A histidine sits just past the end of an exposed strand in the target, a sugar phosphate isomerase/epimerase from Megasphaera. The starting design, an 87-residue minibinder, laid its first strand alongside that edge and its first helix against a neighbouring target helix. None of these binders was made or assayed, so every structure and binding effect is a prediction.

Target sequence: MKRLFLSSKLMWSAPLQDMAQVVQDNQLAGIEVWAQHFFYHQYDKAAYREYASKFQIETFVHSCSWDLNLASLNEEIRQASVQEFVASLRLAKELGAAEVTVHPGHMTMPFHRSWFLLKTGTLAWYSSLLPCGLI

Starting binder: DEEIEIDIEIKIYLKNYDQDFEKIVEIVLEITKELYPLAELAIERAEDSEEEVEKSMKLGKYGVRIFVRKKREDGKIRITADAELFV

Folding the sequences together gives this model.
């Protein structure tokens, strides 16, 4: 039998208790917590941990991805994207998540093999490496 | 029918909650950079049937497994590049 998780974004307006109830009522393995969902409602991390412990809810975290792009050529968007990814990793630690899923971003230009000769994707990745001191 | 769609997803397995999240970001970006040559290879075989390519490597002390899959769906070529990062 496959282990199924509730994607928290599917219950956007619900309090934590209601999501925990859905997990119990449907015998799900746990919750994939969408970090942007958690942050938007400012859910209580200690309350989450209490529900997860009491009801044996496994936790995964899906990193913030909406409106973000780690590969952005726009430096302000890239910096915000890195900060939100770090915040998502920190949330995962605080919730005791076993896994974090991240979509690092889209190439700003359409992917095409001729662009490897122009290294367009490399430029985007070099911009994403600037915070670590790479050019 | 040459429209190409590329999806990149990285799953990070957290066995150790060390505090160096900036290093994890750096590694995620390096994994993403490694995916370009593999995606190019998959595109070059666009006329072939569905294929999956797996690559294992290490970035410093971190093990990485990469899966690149090509599928033809709805008149498009969809390339999915997934990675597993073990922290």
């Amino acid at each position: 039998m496959k282990r199924l998780f509730l994607s928290s974004k599917l219950m956007w307006s619900a309090p934590l208790q209601d999501m925990a109830q859905v997990v119990q009522d449907n015998q799900l393995a746990g919750i994939e917590v969408w970090a942007q969902h958690f942050f938007y409602h400012q859910y209580d991390k200690a309350a989450y941990r209490e529900y997860a412990s009491k009801f044996q809810i496994e936790t995964f975290v899906h990193s913030c991805s909406w409106d973000l792009n780690l590969a952005s050529l726009n430096e302000e968007i890239r910096q915000a994207s890195v900060q939100e990814f770090v915040a998502s990793l920190r949330l995962a630690k605080e919730l005791g998540a076993a896994e974090v899923t991240v979509h690092p971003g889209h190439m700003t230009m359409p992917f095409h093999r001729s662009w490897f000769l122009l290294k367009t994707g490399t430029l985007a990745w070099y911009s994403s490496l600037l915070p670590c001191g790479l050019i | 029918d040459e429209e190409i769609e590329i999806d990149i997803e990285i799953k990070i397995y957290l066995k150790n909650y060390d505090q160096d999240f900036e290093k994890i970001v750096e590694i995620v970006l390096e994994i993403t950079k490694e995916l370009y040559p593999l995606a190019e290879l998959a595109i070059e075989r666009a006329e072939d049937s569905e294929e999956e390519v797996e690559k294992s490597m290490k970035l410093g002390k971190y093990g990485v497994r990469i899966f690149v899959r090509k599928k033809r769906e709805d008149g498009k070529i969809r390339i999915t590049a997934d990675a597993e990062l073990f922290v």

Each design altered the best binder so far, called the incumbent. Residues numbered 70 or higher below are the target's, and the rest are the binder's.

## Design 1: Tyr36Phe

Tyr36, in the binder's first helix, rested against the target's Met107. Removing its hydroxyl was predicted to be harmless, and the incumbent stayed. Phe36 kept Met107 and added packing and a backbone hydrogen bond with Tyr126, so the ring apparently sufficed in this pose.

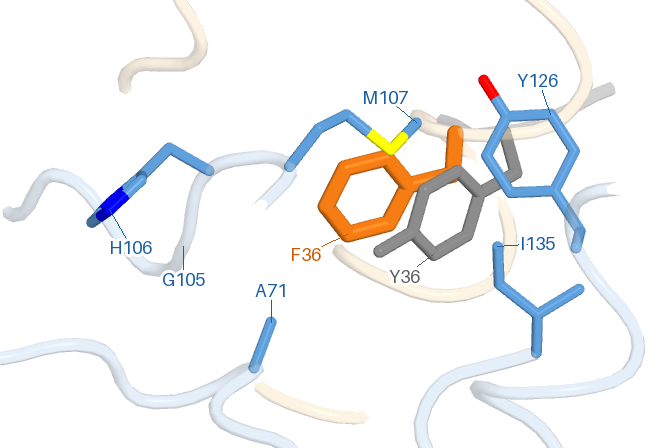
Tyr36Phe near Met107 and Tyr126, with the old side chain gray, the new one orange and target residues blue. Here and below, any dashes link polar atoms that lie close in one sampled model; only those that persist from model to model count as bonds in the text.

## Design 2: Pro37Glu

Pro37, in the same helix, had no lasting target contact. With glutamate there, predicted affinity increased, and the substitution was kept. Glu37 found no steady partner either, while the binder moved and Val28 left Val102. Proline disrupts helical hydrogen bonding, so the benefit may have been a more regular helix.

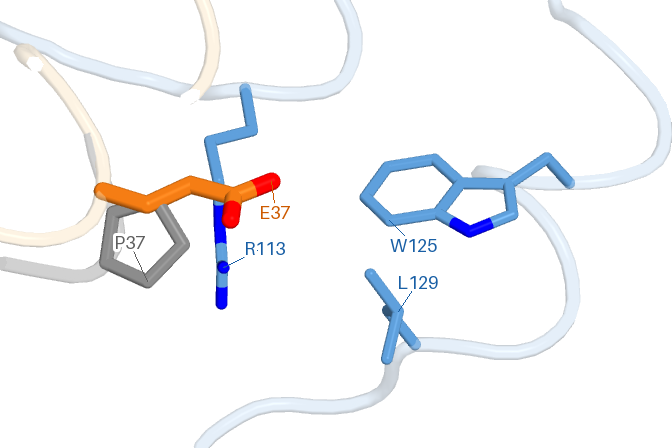
Pro37Glu with the target's Arg113, Trp125 and Leu129.

## Design 3: Leu14Ile

Leu14, in the first strand, shared a backbone hydrogen bond with the target's Ala98. The isoleucine version came out ahead in the prediction and became the incumbent. That bond survived a change in pose. The contacts offer no explanation, though beta-branched residues generally suit strands.

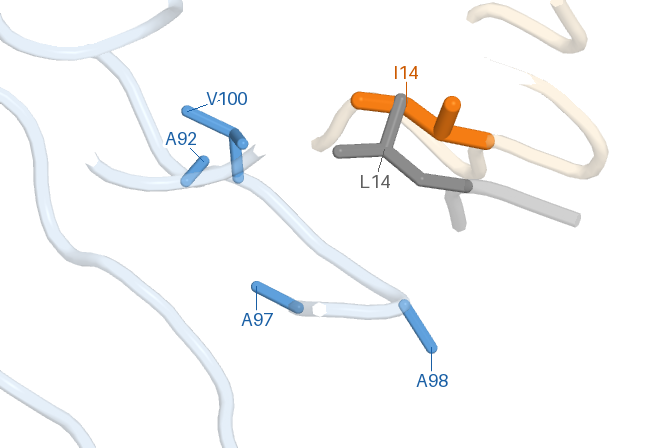
Leu14Ile beside the target's Ala98 and Val100.

## Design 4: Ile6Pro and Glu40Asp

Ile6, in the first strand, grazed the target's His106, while helical Glu40 had no steady partner. The pair was predicted to bind worse and was dropped. Neither new residue engaged the target. Ile8 lost its hydrogen bond to His103 and Ile12 paired with Val102, suggesting that the strand had slid. Proline could have disturbed it, but this design alone could not assign blame.

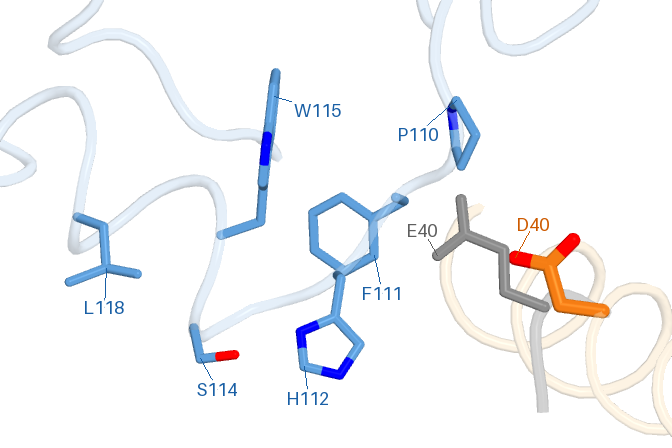
Glu40Asp near the target's Phe111, His112 and Trp115.

## Design 5: Lys11Glu

Lys11, midway along the first strand, lightly brushed the target's Glu99, Val100 and Thr101. Reversing its charge scored far below the incumbent in the prediction. Glu11 met Thr101 and hydrogen-bonded to His103, while Ile8 lost its hold and Ile12 paired with Val102. Losing a positive charge near Glu99 plausibly let the strand slip.

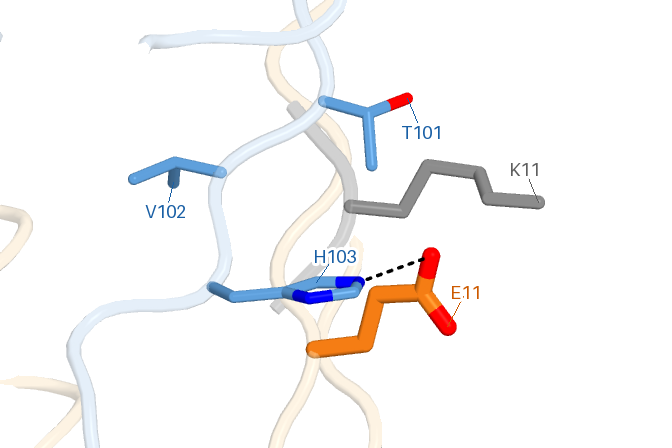
Lys11Glu with the target's Thr101, Val102 and His103.

## Design 6: Phe21Pro

Phe21, in the first helix, lay against Val86, Leu89, Arg90 and Lys93 of the target helix. Predicted affinity decreased sharply with proline, which was rejected. Pro21 reached only Val86, and the strand pairing rearranged. The small ring probably could not cover this largely nonpolar patch and may have strained the binder's helix.

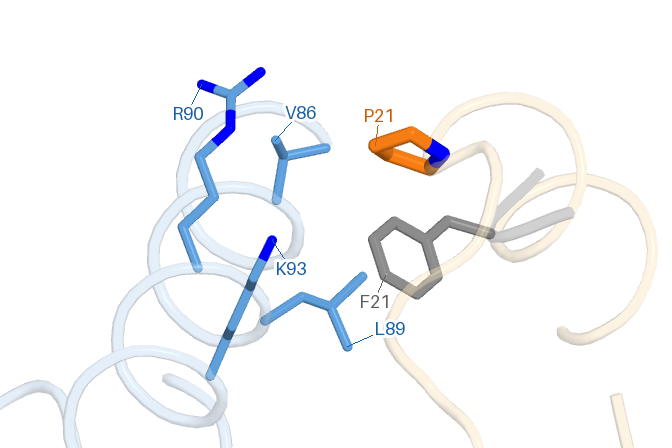
Phe21Pro facing the target's Val86, Leu89, Arg90 and Lys93.

## Design 7: Glu40Asp

Glu40 had no persistent contact in the incumbent. Shortening it left predicted binding about level, so it was not adopted. Asp40 formed a salt bridge with the target's Arg113, perhaps too exposed to water to count for much. This pointed to Ile6Pro as the likelier trouble in design 4.

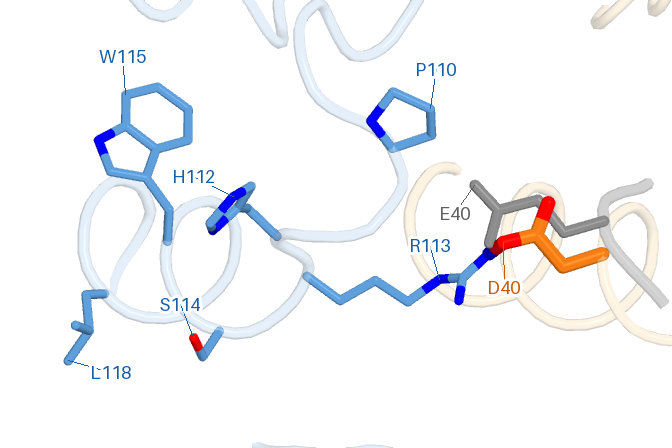
Glu40Asp near the target's Arg113 and Trp115.

## Design 8: Tyr13Lys and Lys33Ala

Tyr13, in the first strand, leaned on the target's Glu99, and helical Lys33 had no steady partner. Together the substitutions were predicted to be helpful, and both were carried forward. Lys13 made a salt bridge with Glu99, while Ala33 just reached Tyr126. Charge pairing is an attractive explanation, but neither substitution was tried alone.

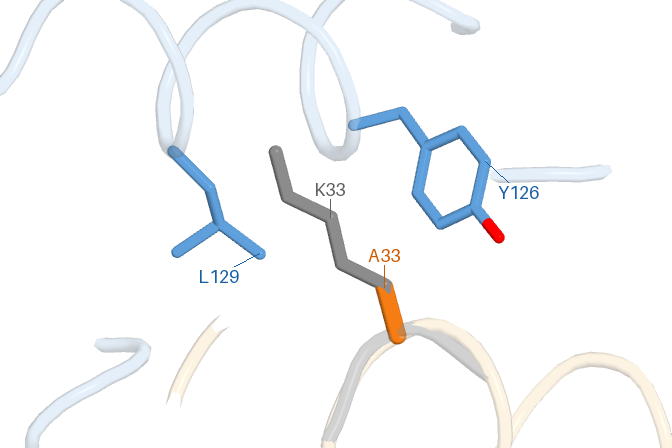
Lys33Ala with the target's Tyr126 and Leu129.

## Design 9: Phe21Pro

In the new incumbent, Phe21 still spanned the target's Val86, Leu89, Arg90 and Lys93. The proline variant came out far behind in the prediction. Again only Val86 remained in reach and Ile8 left His103, suggesting that this helix contact also steadied the strand.

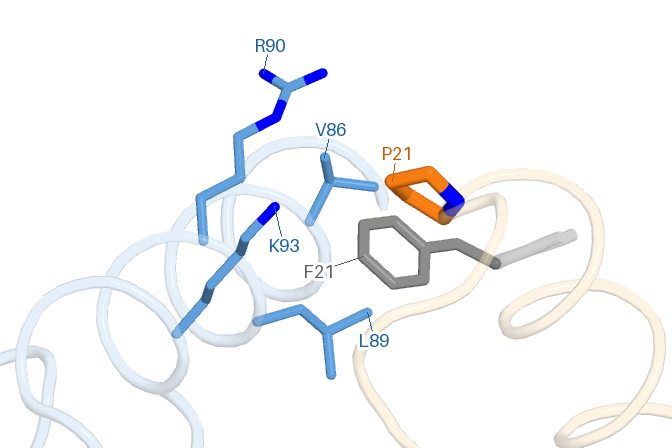
Phe21Pro against the target's Val86, Leu89, Arg90 and Lys93.

## Design 10: Glu40Arg and Met57Lys

Neither Glu40 nor Met57, in the binder's second strand, had a regular target partner. Predicted affinity hardly moved, and the incumbent stood. Arg40 settled against the target's Trp115, while Lys57 stayed out of contact. Position 40 seemed to tolerate either charge.

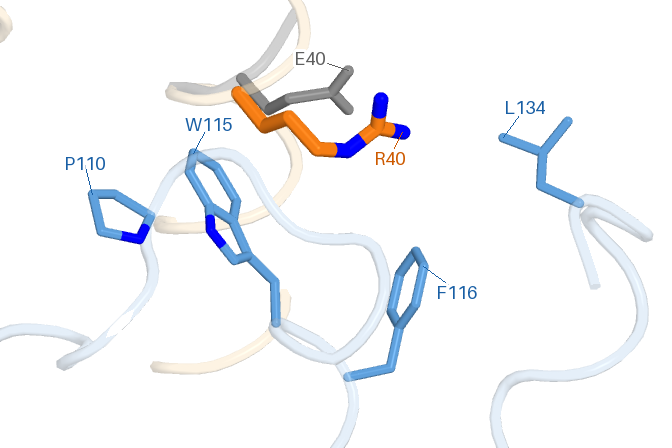
Glu40Arg near the target's Trp115 and Phe116.

## Design 11: Ile12Lys and Ala33Ser

Ile12 nestled against the target's Phe85 and Val100 and paired with the Val100 backbone, whereas Ala33 only skimmed Tyr126. The combination was predicted to be very harmful and was discarded. No reliable bound arrangement emerged, so new contacts could not be read. Burying a charge among nonpolar side chains is the likelier cause, although Ala33Ser was not separated from it.

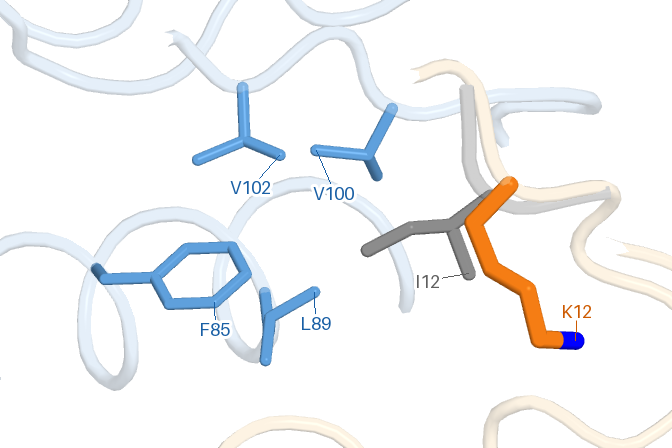
Ile12Lys with the target's Phe85, Leu89, Val100 and Val102.

## Design 12: Tyr36Phe and Glu40Arg

Tyr36 by now hydrogen-bonded to the target's Gly105 backbone as well as touching Met107, and Glu40 remained free. This design was predicted to bind far worse than the incumbent. Phe36 met Ala71, His106 and Met107, Arg40 met Trp115, and the strand pairing rearranged. Since Arg40 had been tolerated in design 10, suspicion fell on the missing hydroxyl.

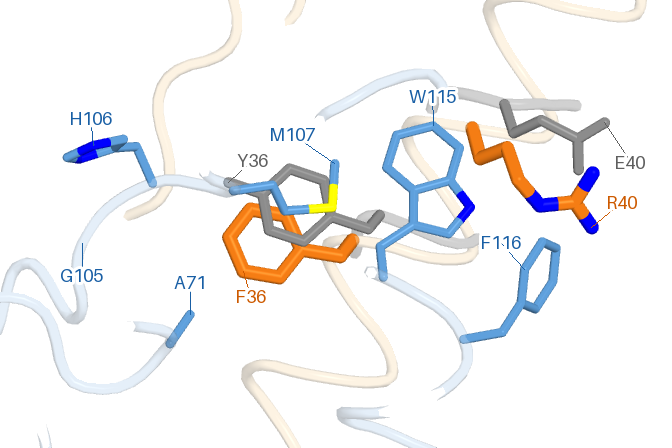
Tyr36Phe and Glu40Arg with the target's Gly105, Met107 and Trp115.

## Design 13: Tyr36Phe

Here Tyr36, with its links to the target's Gly105 and Met107, was replaced alone. The result scored far below the incumbent in the prediction. Phe36 kept Met107 but lost Gly105, and the Lys13–Glu99 salt bridge and Ile14–Ala98 backbone bond also went. The same substitution had been neutral in design 1, when the Gly105 bond was absent, so the hydroxyl apparently mattered once it had a partner.

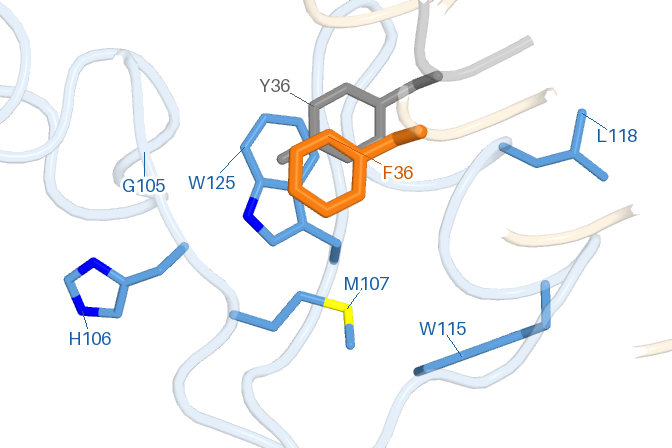
Tyr36Phe beside the target's Gly105, His106 and Met107.

## Design 14: Lys11Phe

Lys11 lay against the target's Glu99. With phenylalanine, predicted affinity decreased, and lysine stayed. Phe11 moved to Thr101 and His103, and Ile12 paired with Val102, much as in design 5. That both acidic and aromatic replacements did this suggests lysine helped keep the strands aligned.

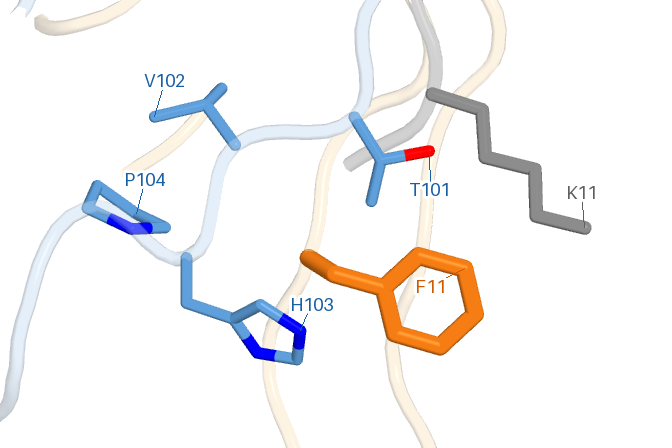
Lys11Phe with the target's Thr101, His103 and Pro104.

## Design 15: Leu29Val and Glu37Asp

In the first helix, Leu29 touched the target's Leu70, and Glu37 made glancing contact with Trp115 and Tyr126. Shortening both was predicted to be harmless but no improvement, so neither was kept. Val29 and Asp37 fell out of steady contact, implying that those interactions contributed little.

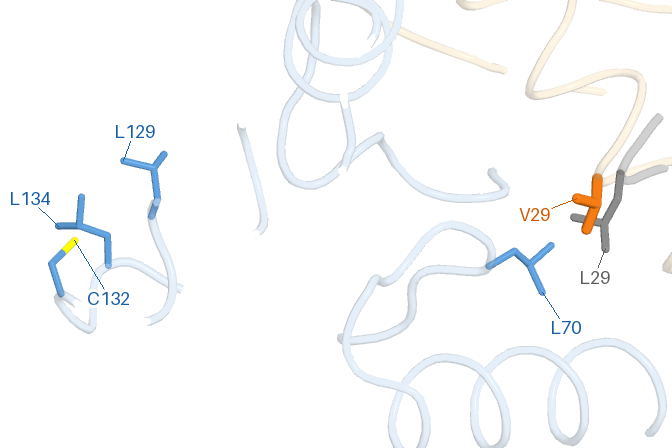
Leu29Val near the target's Leu70, Leu129 and Leu134.

## Design 16: Val25Ala

Val25, in the same helix, sat against the target's Val82 and Phe85. Alanine finished about even in the prediction and did not displace the incumbent. Ala25 retained Phe85 but lost Val82. New contacts, including a Glu9–His103 hydrogen bond, may have offset the lost ones.

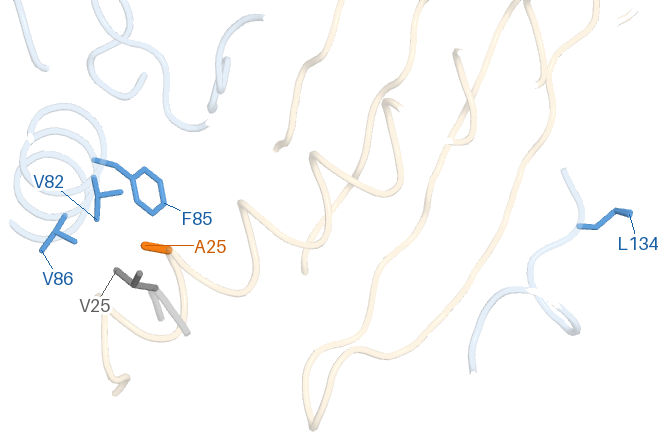
Val25Ala facing the target's Val82 and Phe85.

## What the target wants

The best binder was design 8, carrying Leu14Ile, Pro37Glu, Tyr13Lys and Lys33Ala. It was predicted to bind far better than the start, with a confidently modelled interface.

Final binder: DEEIEIDIEIKIKIKNYDQDFEKIVEIVLEITAELYELAELAIERAEDSEEEVEKSMKLGKYGVRIFVRKKREDGKIRITADAELFV

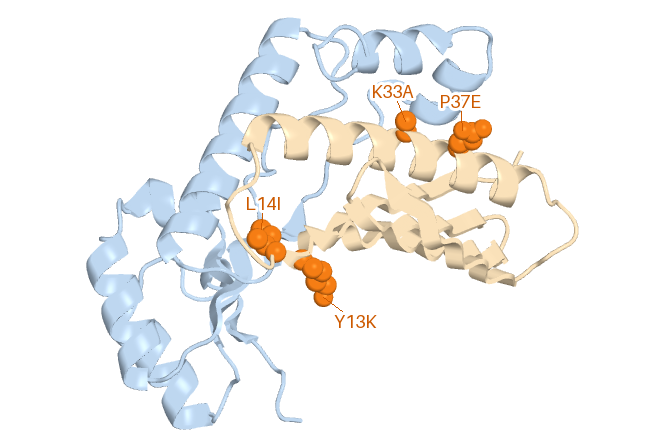
The final complex, with the target pale blue, the binder pale orange and side chains that differ from the start as orange spheres.

The predictions favored a binder strand whose backbone at positions 8, 10, 12 and 14 bonded to the target's His103, Val102, Val100 and Ala98, respectively. They favored isoleucine at 14, a nonpolar residue at 12 against Phe85, and lysines at 11 and 13 near Glu99, although the evidence for 12 and 13 came from paired substitutions.

On the binder's helix, they favored a large nonpolar side chain at 21 over Val86 and Leu89, and tyrosine at 36 to reach Gly105 and Met107. Positions 25, 29 and 40 were more forgiving. They disfavored proline at 21, 37 and probably 6, charge at 12, loss of the lysine at 11, and removal of the Tyr36 hydroxyl once it was engaged.